Designing a nanobody against a bacterial Activator of Hsp90 ATPase homolog 1-like protein

The starting design was a 120-residue nanobody modelled against a bacterial Activator of Hsp90 ATPase homolog 1-like protein, or possibly one domain of it. All structures and binding effects described here were computed, and none was measured.

Target sequence: MSVSEIFEIPKFYYFESGNDFSGSKGDFAYKIANGEKLKCMTWHGRLCSMKAEIEHEAEFDRTQEGFDQLIKWLEEMYKS

Starting nanobody: QVQLQESGGGLVQAGGSLRLSCAASGSSGRIISTDWDRQAPGKQRELVATIFSGGNIVYADSVKGRFTISRDNAKNTVYLQMNSLKPEDTAVYYCNAFVRITAGYPEEYWGQGTQVTVSS

Residues are numbered sequentially along each chain, without an antibody numbering scheme. The nanobody's CDR2 lay along target Glu8, Ile9, Pro10, Tyr14 and Phe21, while CDR3 reached the target's N-terminus, where Arg100 formed a salt bridge with target Glu5. Nanobody Asp35, Asp37 and Asn96 gathered around target Lys11. From the framework, Leu47 rested against target Tyr14, and Asp61 made a backbone hydrogen bond to target Asn19.

Each design changed the parent sequence, meaning the best nanobody so far, and was compared with it for predicted binding.

Design 1. G54H replaced a CDR2 glycine whose backbone hydrogen-bonded to target Glu8. The design scored below the parent sequence and could not be placed reliably on the target. A bulky ring may have crowded this part of the loop.

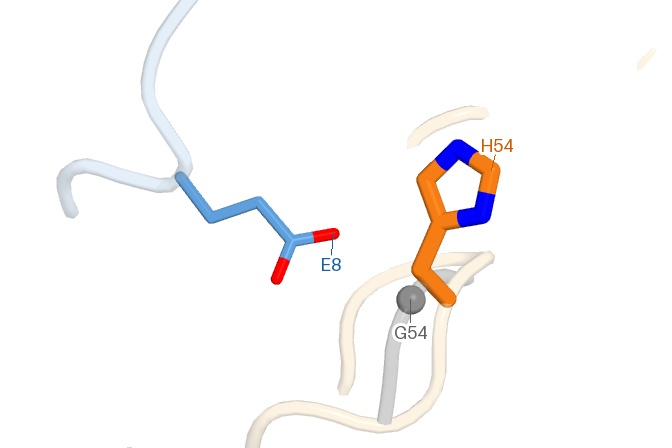
G54H beside target Glu8, with the old residue in gray, the new one in orange and target residues in blue. In every panel, a dashed line is a polar contact in that particular model; the discussion ignores those that don't recur across predictions.

Design 2. F52Y and Y59P both altered CDR2, where Phe52 lay against target Glu8 and Ile9, and the Tyr59 backbone bonded to target Tyr14. The pair scored below the parent sequence, with an uncertain binding position. Proline lacks a backbone NH and may have disturbed that bond, but the added hydroxyl at 52 could also have been responsible.

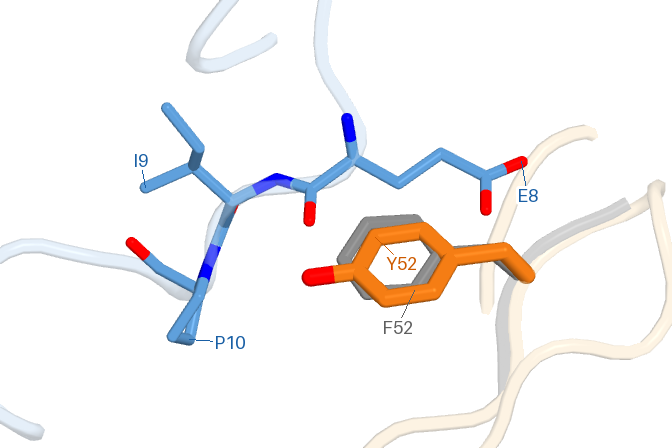
F52Y overlaid on the parent's pose, with target Glu8, Ile9 and Pro10.

Design 3. F52Y was combined with G54I, changing the ring against target Glu8 and Ile9 and the glycine bonded to Glu8. This design fell below the parent sequence and found no dependable placement. Both side chains grew, so either might have caused crowding.

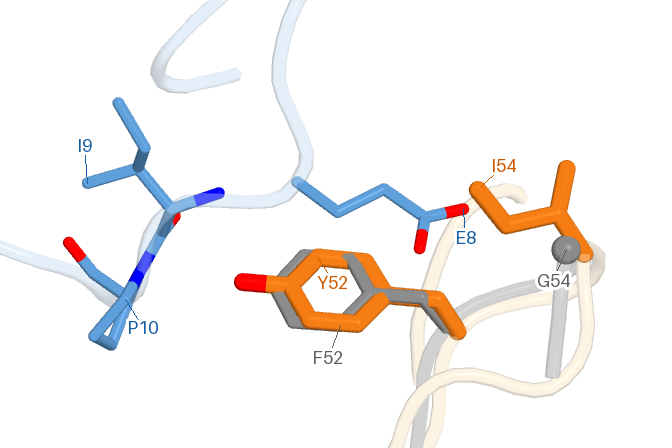
F52Y and G54I overlaid on the parent's pose, with target Glu8, Ile9 and Pro10.

Design 4. N56R lengthened a CDR2 residue that rested against target Glu8. It scored level with the parent sequence, which was retained. Arginine kept that contact, reached target Phe21 and hydrogen-bonded to the backbone of target Ser22. The added contacts brought no evident gain, perhaps because ordering a long, flexible side chain has a cost.

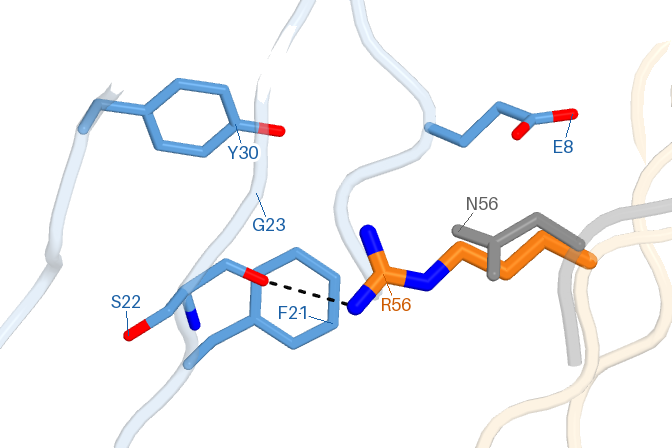
N56R with target Glu8, Phe21, Ser22, Gly23 and Tyr30.

Design 5. G54K put a positive charge in place of the glycine bonded to target Glu8. The result scored below the parent sequence, and its position was unresolved. Lysine might have complemented the glutamate but, as with histidine, size seemed to matter more.

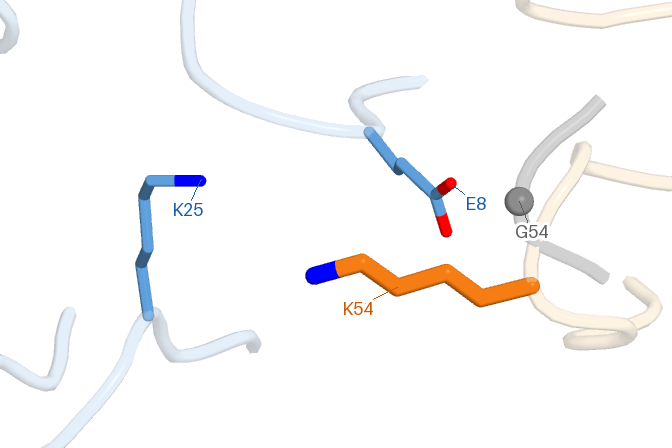
G54K with target Glu8 and Lys25.

Design 6. F52N removed the ring against target Glu8 and Ile9, while P106S replaced a CDR3 proline touching target Ser2. Together they scored below the parent sequence and gave no trustworthy arrangement. Lost nonpolar surface or a looser CDR3 could have explained this.

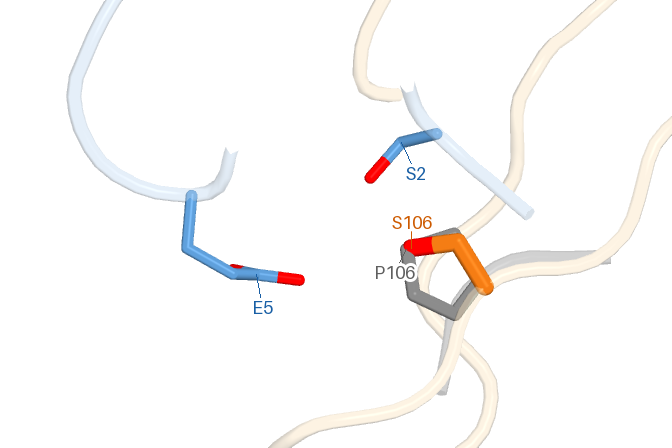
P106S overlaid on the parent's pose, with target Ser2 and Glu5.

Design 7. N56G removed the CDR2 side chain resting against target Glu8. The design scored about the same as the parent sequence and was not kept. Glycine bonded to Glu8 through its backbone. With both arginine and glycine tolerated, the side chain here appeared to matter little.

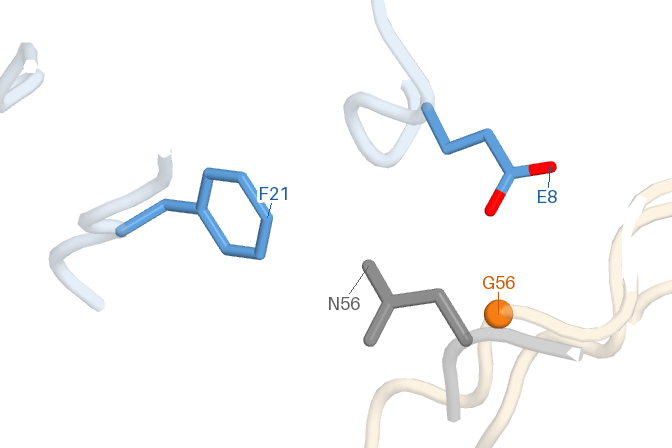
N56G with target Glu8 and Phe21.

Design 8. V58Y enlarged the CDR2 valine nestled among target Pro10, Tyr14 and Phe21, and F98L trimmed a CDR3 ring touching target Met1, Ser2 and Lys11. The combination scored below the parent sequence, without a clear docking position. Tyrosine may have overfilled the valine's site, although this pair could not separate the two effects.

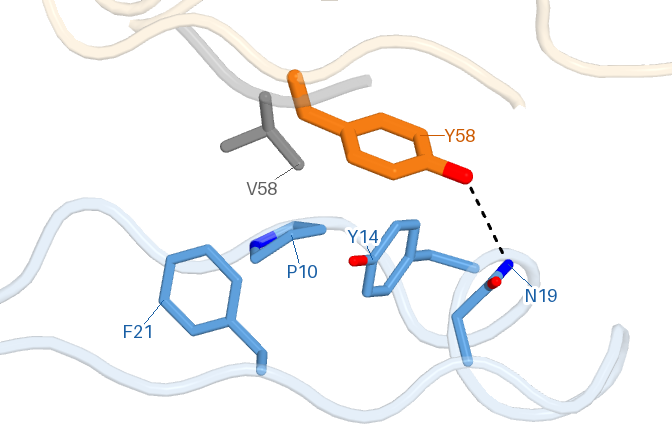
V58Y with target Pro10, Tyr14, Asn19 and Phe21.

Design 9. E108L replaced a CDR3 glutamate that only grazed target Lys11. It scored below the parent sequence, and the complex became uncertain. Because charges attract over a distance, the glutamate may have contributed more than its marginal contact suggested.

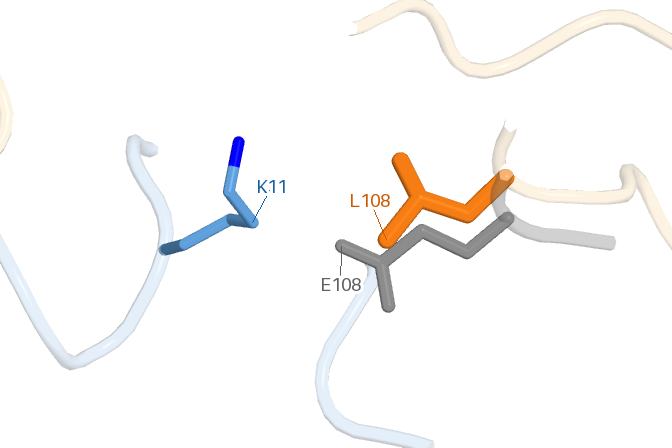
E108L near target Lys11.

Design 10. Y59L changed the CDR2 residue whose backbone bonded to target Tyr14, and E107R reversed a CDR3 charge that had no consistent target contact. The pair scored above the parent sequence, and both changes were carried forward. Leu59 preserved the backbone bond, and Arg107 also made no lasting contact. Nanobody Asn56 gained a hydrogen bond to target Glu8 as Gly54 lost its own, and Phe98 shifted from target Ser2 to Val3. These contacts did not explain the gain or assign it to either change.

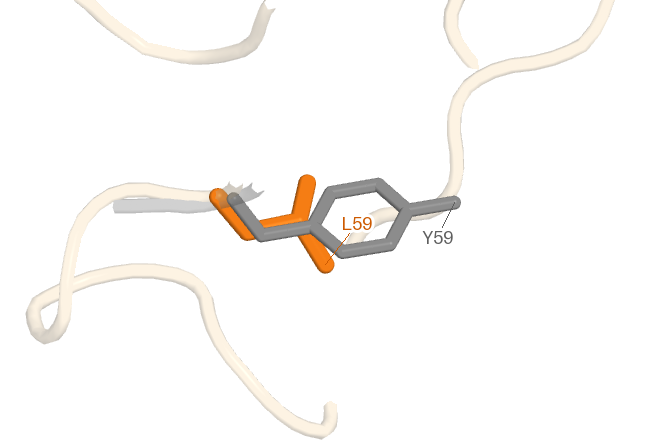
Y59L, with no target residue close enough to be drawn.

Design 11. F98T put a small polar residue in place of the CDR3 ring, which by then lay against target Met1 and Val3. This scored above the parent sequence and was adopted. Threonine kept only the Met1 contact. Nanobody Asp37 traded its salt bridge with target Lys11 for a hydrogen bond and close contact with target Tyr13, and Gly54 regained its bond to target Glu8. The smaller side chain probably let the surfaces settle together differently.

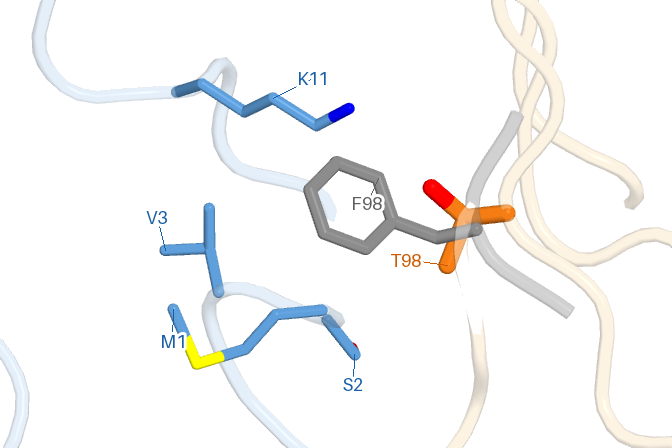
F98T with target Met1, Ser2, Val3 and Lys11.

Design 12. V58Y was made alone, at the valine among target Pro10, Tyr14 and Phe21. It scored far below the parent sequence, and no reliable complex emerged. This hydrophobic site apparently suited a compact side chain and lacked room for a tyrosine ring.

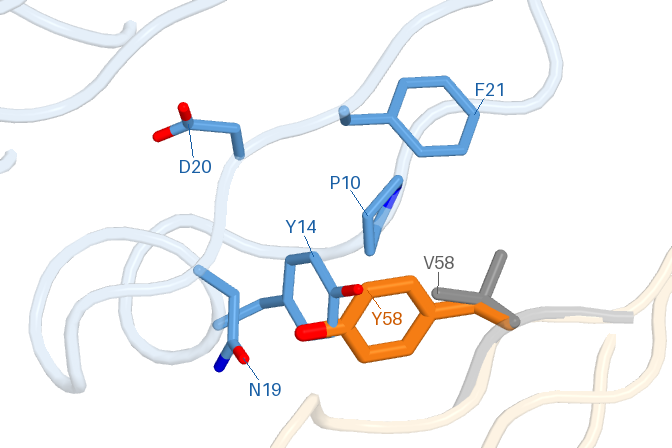
V58Y overlaid on the parent's pose, with target Pro10, Tyr14, Asn19, Asp20 and Phe21.

Design 13. V58W placed tryptophan among the same target residues, and R107W replaced the CDR3 arginine that lacked a regular partner. The design fell far below the parent sequence, with its placement in doubt. Crowding at 58 would fit the tyrosine result, though Trp107 might have contributed.

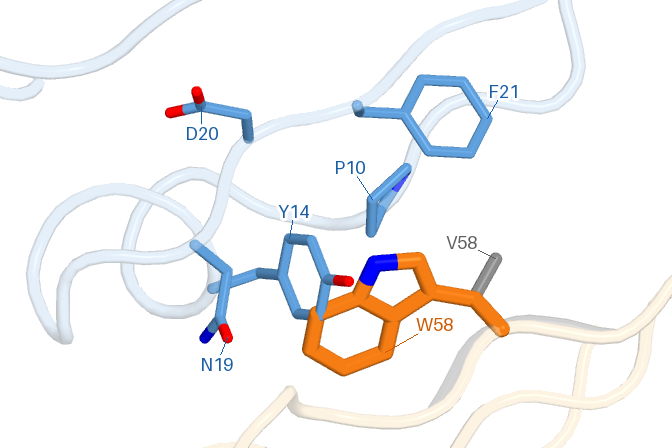
V58W overlaid on the parent's pose, with target Pro10, Tyr14, Asn19, Asp20 and Phe21.

Design 14. F52R and N56K introduced positive charges where Phe52 met target Glu8 and Ile9, and where Asn56 hydrogen-bonded to that glutamate. They scored far below the parent sequence and yielded no convincing orientation. Since position 56 had tolerated arginine in an earlier parent, loss of the Phe52 ring was the likelier cause.

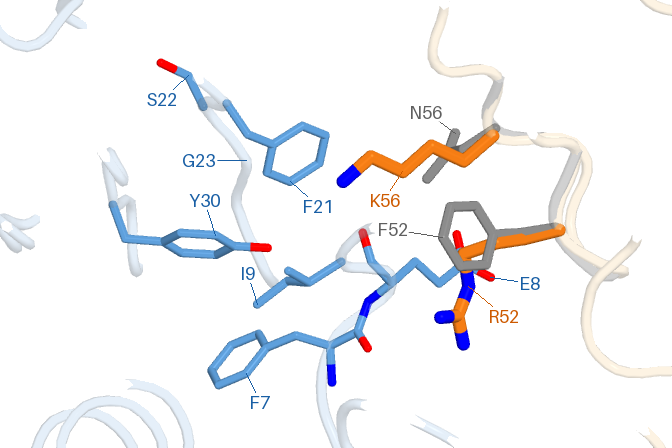
F52R and N56K overlaid on the parent's pose, with target Phe7, Glu8, Ile9, Phe21, Ser22, Gly23 and Tyr30.

Design 15. D35F replaced the CDR1 aspartate salt-bridged to target Lys11, and F52T shrank the residue against target Glu8 and Ile9. This pair scored far below the parent sequence and could not be positioned with confidence. Losing either the charge partner or the aromatic contact might have sufficed.

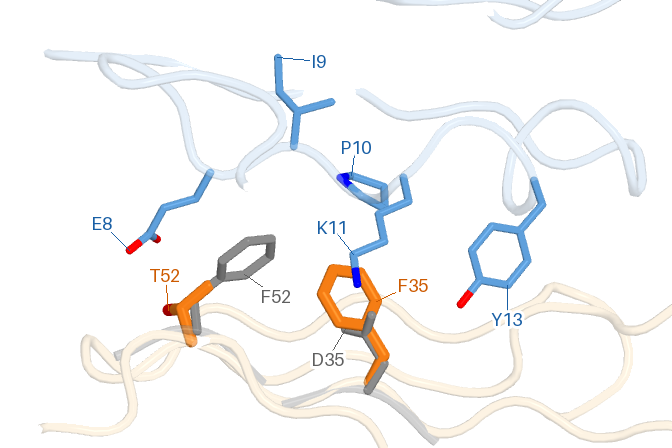
D35F and F52T overlaid on the parent's pose, with target Glu8, Ile9, Pro10, Lys11 and Tyr13.

Design 16. L59Q changed the residue whose backbone bonded to target Tyr14, and N96E added charge to a CDR3 residue hydrogen-bonded to target Lys11. The design scored below the parent sequence. Yet Gln59 kept the backbone bond, while Glu96 formed a salt bridge with Lys11 and a hydrogen bond to target Tyr13. These contacts did not account for the decline; another acid near nanobody Asp35 and Asp37 may have been costly, but neither change was tested alone.

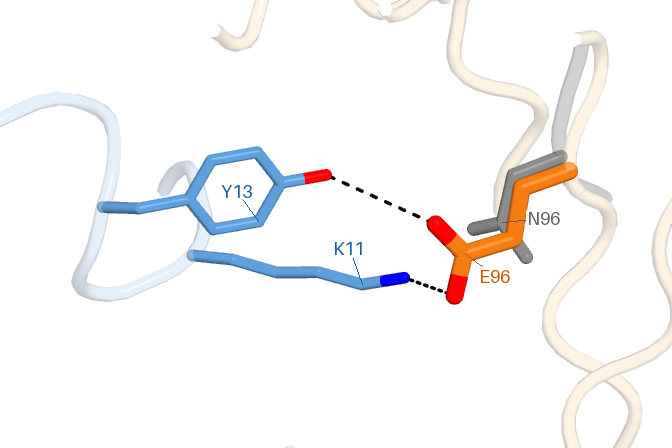
N96E with target Lys11 and Tyr13.

Design 17. G54S added a small hydroxyl side chain to the CDR2 position whose backbone bonded to target Glu8. It scored above the parent sequence and was carried forward. Ser54 hydrogen-bonded to Glu8, and was probably small enough to offer a polar partner where histidine and lysine had been too large.

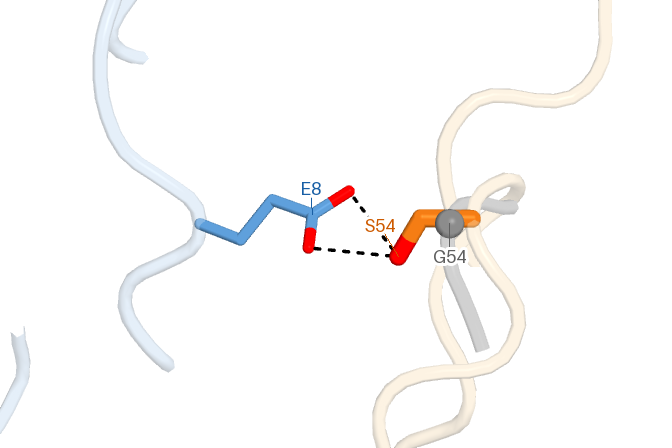
G54S beside target Glu8.

Design 18. N96K replaced the CDR3 asparagine hydrogen-bonded to target Lys11. The design scored far below the parent sequence, leaving no well-defined complex. The new lysine probably repelled the target's lysine, besides removing its hydrogen-bond acceptor.

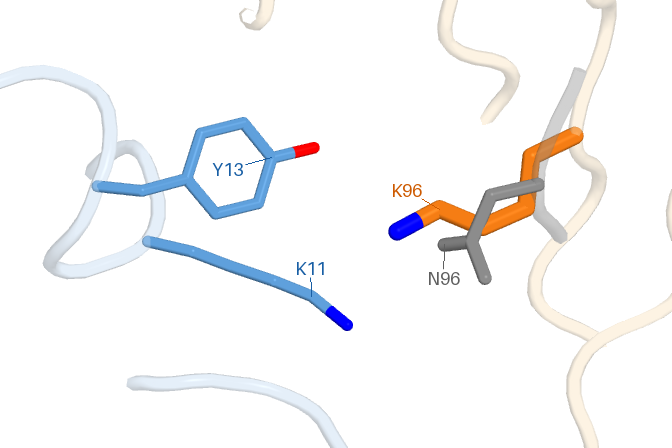
N96K with target Lys11 and Tyr13.

Design 19. Y105T shortened a CDR3 residue with no persistent target contact. It scored on a par with the parent sequence, which stayed in place. Threonine only brushed target Met1, suggesting that this position was peripheral.

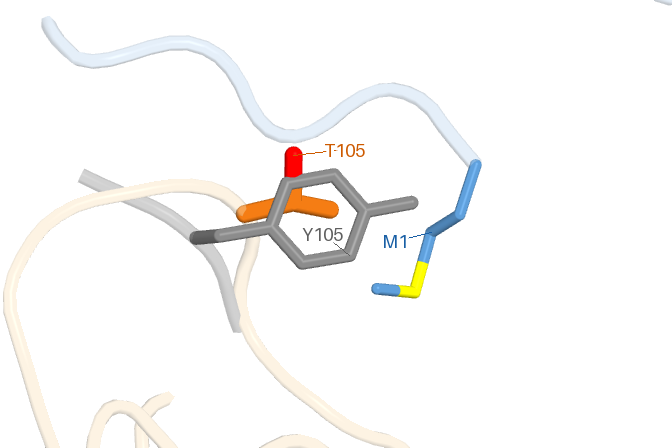
Y105T near target Met1.

The best nanobody overall was design 17, carrying G54S, Y59L, F98T and E107R. It scored far above the starting design for predicted binding, although its modelled interface was only moderately certain.

Final nanobody: QVQLQESGGGLVQAGGSLRLSCAASGSSGRIISTDWDRQAPGKQRELVATIFSSGNIVLADSVKGRFTISRDNAKNTVYLQMNSLKPEDTAVYYCNATVRITAGYPREYWGQGTQVTVSS

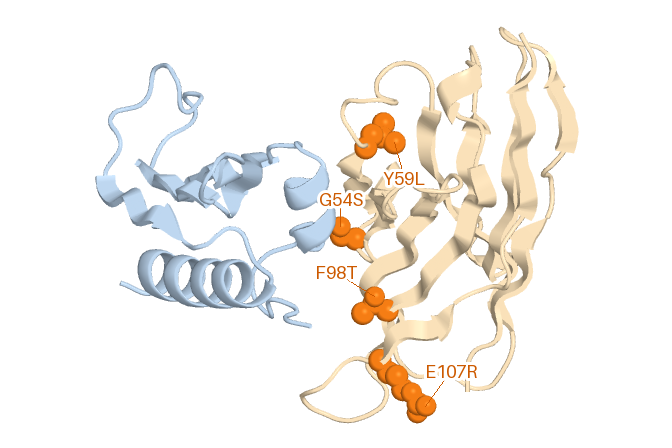
The whole final complex, with the target in pale blue, the nanobody in pale orange and side chains differing from the start as orange spheres.

Against this target, the predictions favored acidic and neutral polar partners around its Lys11. In the final model, nanobody Asp35 and Glu108 formed salt bridges with that lysine, while Asn96 and the small Thr98 hydrogen-bonded to it. Next to it, target Tyr13 met framework Asp37, Arg45 and Leu47.

Along CDR2, the predictions favored a compact hydrophobic residue at 58 for target Pro10, Tyr14 and Phe21, and a small hydrogen-bond donor at 54 for target Glu8. Phenylalanine seemed preferable at 52, although it was never changed alone, and the backbone at 59 consistently bonded to target Tyr14 in the well-defined models. Positions 56 and 105 appeared tolerant. The changes to avoid, by these predictions, were large side chains at 54 or 58, a positive charge at 96 and a hydrophobic replacement for the acid at 108.